The target was a DUF1062 domain-containing protein from Sebaldella.

Target sequence: MEKIIWRVEYTSLPRVKKYCKKCGKKSEFLSSKLFRVNANQKNLDVWLIYNCSNCKTTWKQELFSRVKHNYFSREMLDKFYGNDTELAHYYTMSCNHLSKTGFEILPPTYSLIGEHIDIYTDNSFEIHLKSDYQFDIKLMSILKEKLCISNSRLDYLIKNNKIFCNMDRKIKKCKLQKEQIIYLTT

Starting nanobody, numbered sequentially along the chain: EVQLQESGGGLVQAGGSLRLSCAASGRTISNYVMGWFRQAPGKEREFVAEIGLDAGSTYYADSVKGRFTISRDNAKNTVYLQMNSLKPEDTAVYYCAAVEVPLGSKRYWGQGTQVTVSS

All structures and binding effects here were computed, and only experiments could confirm them.

The first candidate carried G52F in the binder's CDR2, where glycine only grazed target Y90. With this edit, the binder was predicted to attach far less firmly. No reliable pose emerged, suggesting that there was little room for a ring, and the starting design remained the template.

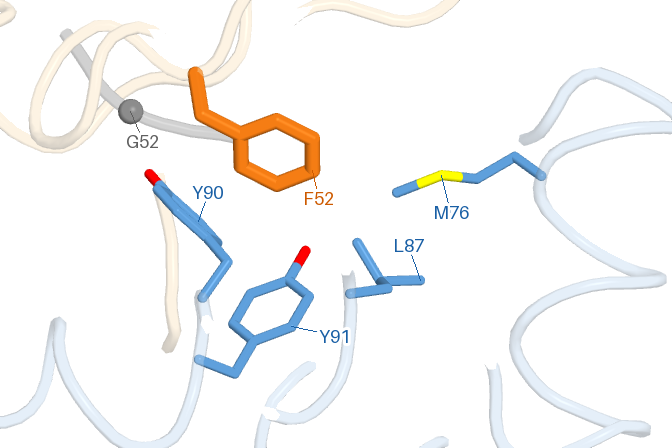
G52F near target M76, L87, Y90 and Y91, with the old side chain gray, the new one orange and target residues blue. The close-ups each come from a single predicted structure, whose polar contacts are dashed; the discussion ignores those that don't recur across predictions.

Y59G removed a CDR2 ring that rested against target Q134 and K178. The predicted effect on affinity was detrimental. The binder could not be placed with confidence, probably because glycine offered nothing to replace that packing.

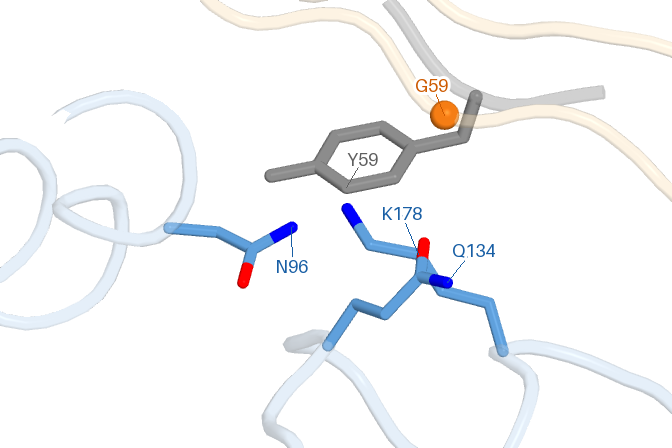
Y59G with target N96, Q134 and K178.

L53I altered a CDR2 leucine that packed against target Y90 and Y91 and hydrogen-bonded to Y90 through the backbone. For this binder, the edit was expected to hinder binding severely. The complex had no dependable pose. Isoleucine is equally hydrophobic but branches closer to the backbone, which may have spoiled the fit.

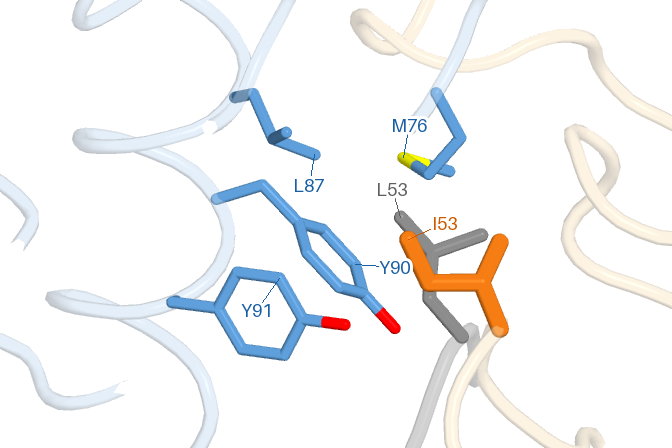
L53I with target M76, L87, Y90 and Y91.

V101I lengthened a CDR3 side chain that lay against target Y90. Predicted binding went up. Isoleucine kept Y90 and also reached target E86 and L87, so the added carbon probably filled spare space along this helix. Elsewhere, binder N31 lost contact with target M76, and binder E100 no longer sat near the like-charged target E75. This candidate became the template.

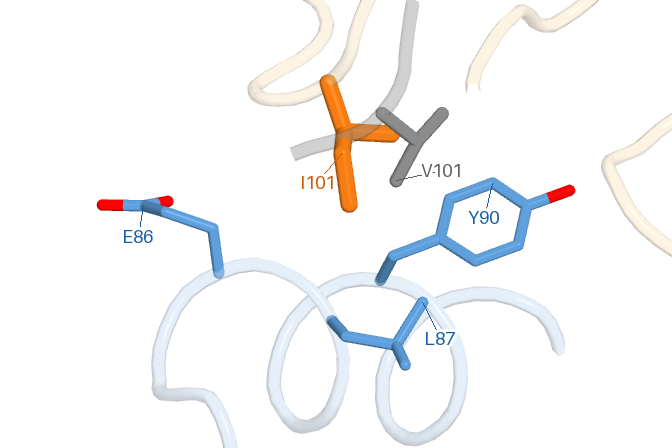
V101I with target E86, L87 and Y90.

Y59W enlarged the ring beside target Q134 and K178. Carrying it, the binder was expected to attach about as firmly as the template. Tryptophan kept the same partners, and binder S57 gained a contact with target N96. The larger ring seemed tolerated without adding much, and the edit was not kept.

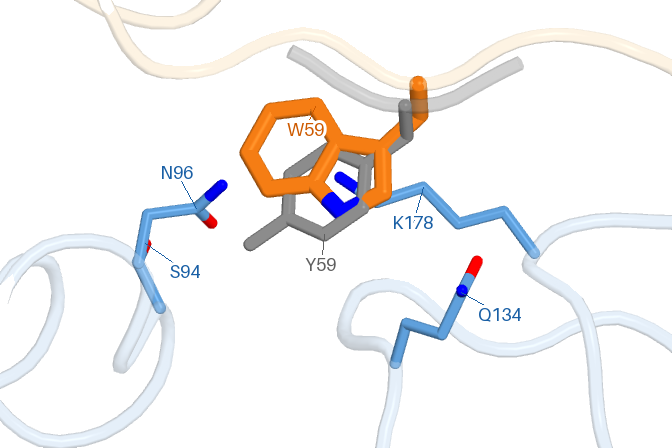
Y59W with target S94, N96, Q134 and K178.

E50Y replaced a CDR2 glutamate that packed against target K178 and formed a salt bridge with it. The computed effect on affinity was strongly detrimental. No convincing pose was found. A neutral, bulky tyrosine could not supply the ion pair and may also have crowded the lysine.

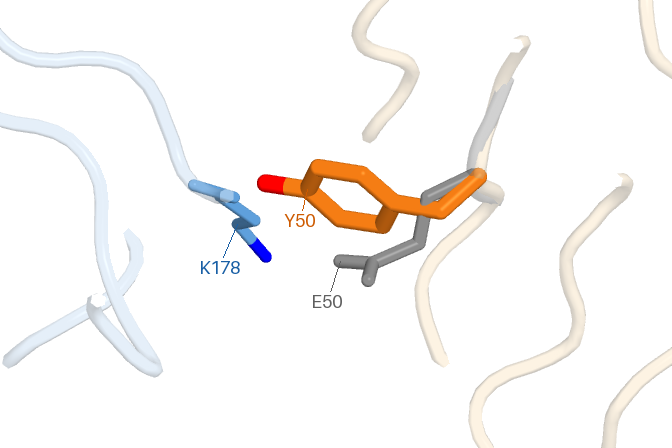
E50Y beside target K178, with the variant laid onto the earlier design's pose.

D54N neutralized a CDR2 aspartate that lay against target F64. This edit was predicted to hinder binding greatly. Asparagine traded that contact for a hydrogen bond to the backbone of target L63. The negative charge may have mattered, but the contacts did not explain so large a loss.

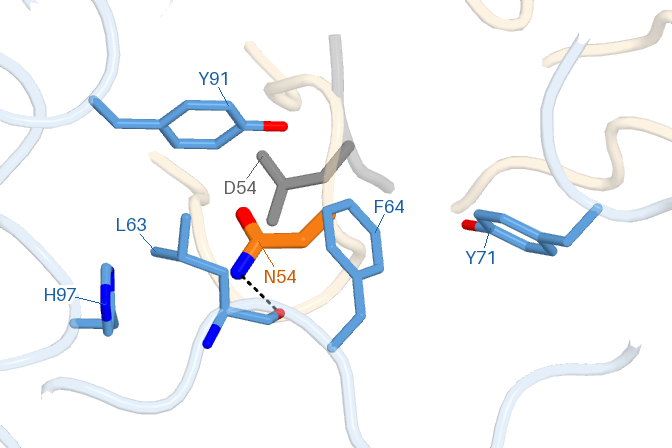
D54N with target L63, F64, Y71, Y91 and H97.

Y59L put an aliphatic side chain in place of the ring touching target Q134 and K178. Modelled binding went down. Leucine still met both residues, although the binder's framework F37 lost contact with target E179. Hydrophobicity alone apparently could not substitute for a broad aromatic face.

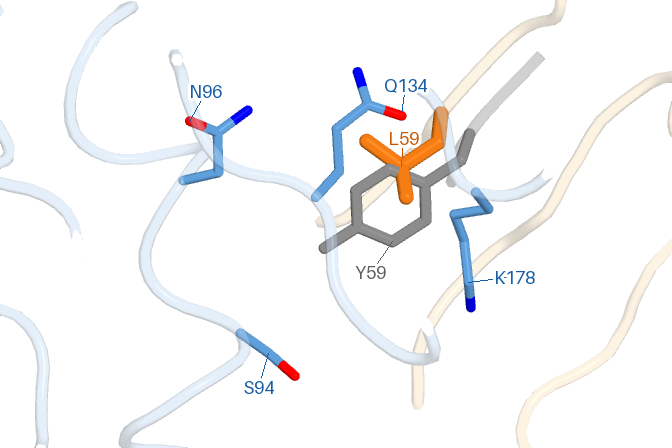
Y59L with target S94, N96, Q134 and K178.

G104F added a ring in CDR3 where glycine just brushed target D132. The resulting binder was predicted to attach much less firmly. Its placement was uncertain, perhaps because the loop needed glycine's small size or its backbone flexibility.

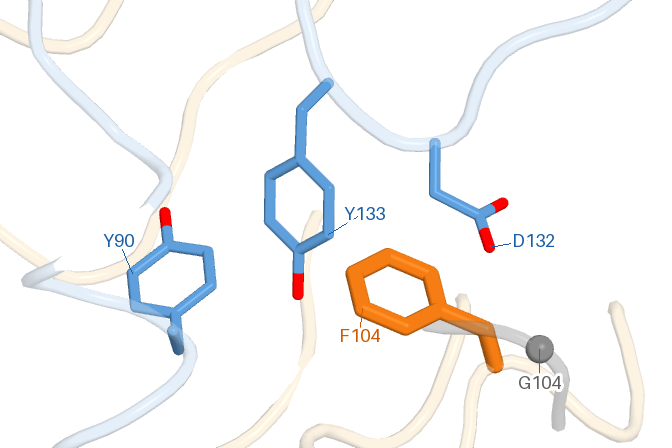
G104F near target Y90, D132 and Y133, with the variant laid onto the earlier design's pose.

Y59K exchanged the tyrosine against target Q134 and K178 for a flexible, positive side chain. The expected effect on affinity was detrimental. Lysine retained only Q134, and the binder's framework F47 lost contact with target E179. Repulsion from K178 may have contributed, but the missing ring was the feature shared with the glycine and leucine candidates.

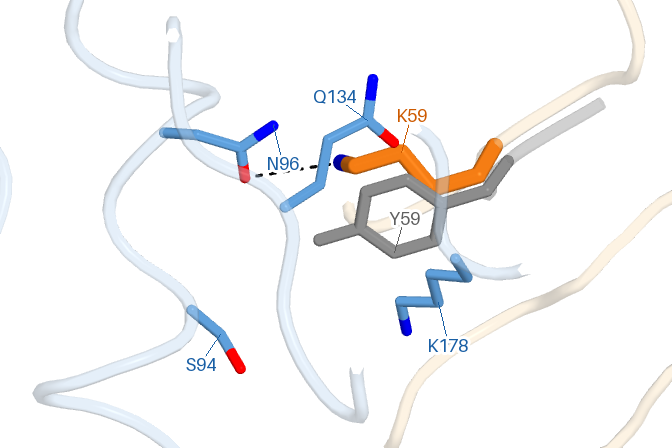
Y59K with target S94, N96, Q134 and K178.

L103D introduced a charge in CDR3 where leucine nestled against target Y90, D132 and Y133. In the prediction, this hindered binding severely. No trustworthy pose remained. Aspartate probably gave up hydrophobic packing on the two tyrosines while bringing a like charge toward D132.

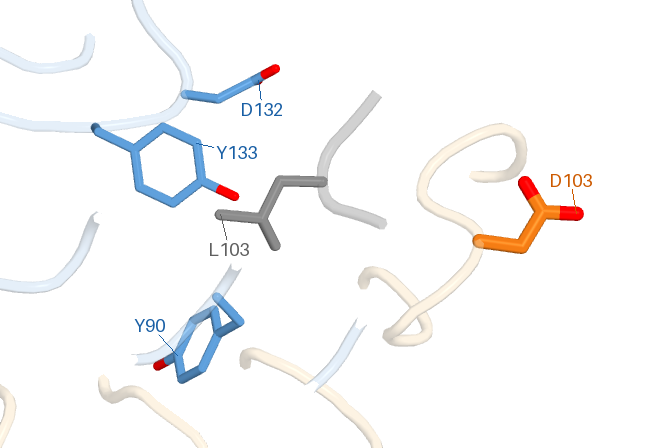
L103D near target Y90, D132 and Y133, with the variant laid onto the earlier design's pose.

S57I replaced a small, polar CDR2 residue that made only glancing contact with target N96 and H97. Predicted binding rose. Isoleucine packed against target Y91 and S94, likely covering surface that serine had been too short to use. This candidate, carrying V101I+S57I, became the template.

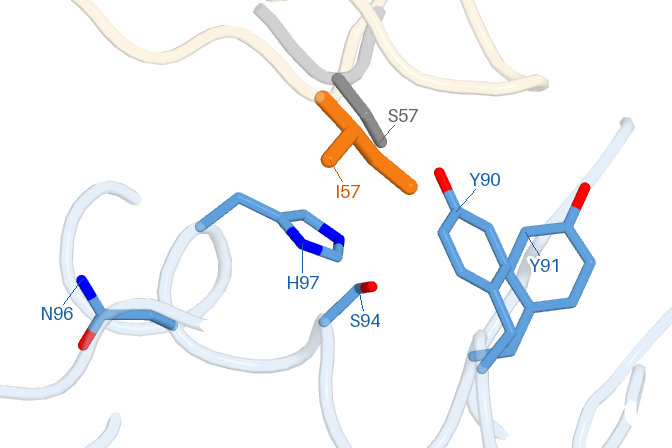
S57I with target Y90, Y91, S94, N96 and H97.

Y59W was then made on this template, where tyrosine still contacted target Q134 and K178. Carrying the edit, the binder was predicted to attach more firmly. Tryptophan kept both partners and added target S131, Y133 and Q177. Binder N31 and L53 regained contact with target M76 and Y91, respectively, although binder R107 came near the like-charged target K178. The two tryptophan candidates differed only at position 57, so the neighboring isoleucine may have helped seat the ring. The template now held V101I+S57I+Y59W.

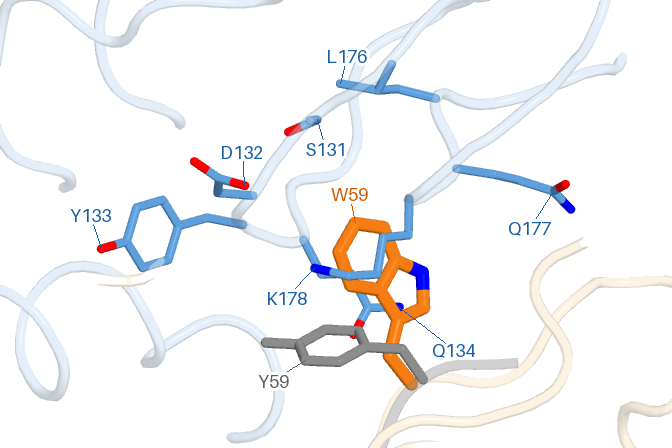
Y59W with target S131, D132, Y133, Q134, L176, Q177 and K178.

G52M placed a long, flexible side chain where glycine lightly touched target Y90. The predicted effect on affinity was strongly detrimental. Methionine packed against target L87 and Y90, but the binder adopted a different pose. As with phenylalanine, the likely problem was bulk that the original arrangement could not accommodate, and the edit was dropped.

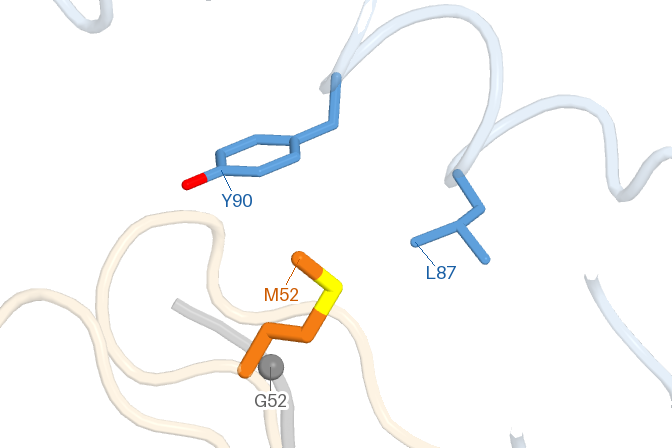
G52M with target L87 and Y90, with the old binder laid onto the new pose.

L103S shortened the leucine lying against target Y90, D132 and Y133. This edit was expected to hinder binding greatly. Serine merely skimmed target E86. Binder W59 lost target Y133 and Q177, and binder I101 lost E86, while binder L53 and W59 picked up target M76 and S94, respectively. Because uncharged serine fared poorly too, lost hydrophobic packing was the likeliest common cause for both edits at this position. The template was retained.

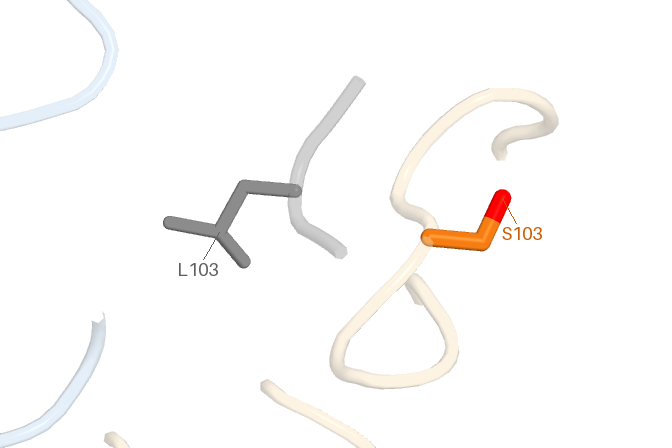
L103S, with the old binder laid onto the new pose and no target residue close enough to be drawn.

The best design overall was V101I+S57I+Y59W, with a confidently modelled interface and predicted binding far stronger than at the start.

Final sequence: EVQLQESGGGLVQAGGSLRLSCAASGRTISNYVMGWFRQAPGKEREFVAEIGLDAGITWYADSVKGRFTISRDNAKNTVYLQMNSLKPEDTAVYYCAAVEIPLGSKRYWGQGTQVTVSS

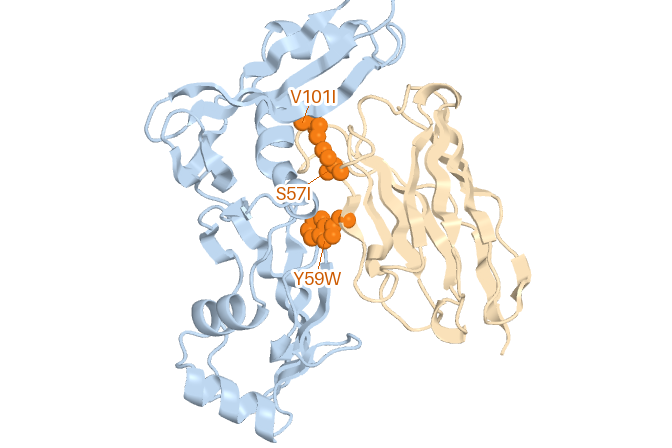
The whole final complex, with the target pale blue, the binder pale orange and side chains that differ from the start shown as orange spheres.

The predictions favored a binder that covered the target helix around Y90 and Y91 with well-fitted aliphatic side chains: leucine at binder positions 53 and 103, and isoleucine at 57 and 101. Binder position 59 called for a large aromatic ring against target Q134 and K178, with tryptophan preferred once I57 was present. The computed interface also favored keeping binder E50 paired with target K178, and binder D54 beside target F64.

The changes to avoid, according to these predictions, were bulk at binder G52 or G104, small polar residues at 103, loss of the ring at 59, and replacement of the acidic residues at 50 and 54. Even the conservative L53I and D54N were heavily disfavored. The predicted gains came from enlarging side chains that had nearby target surface within reach, while leaving the glycines and the established anchors intact.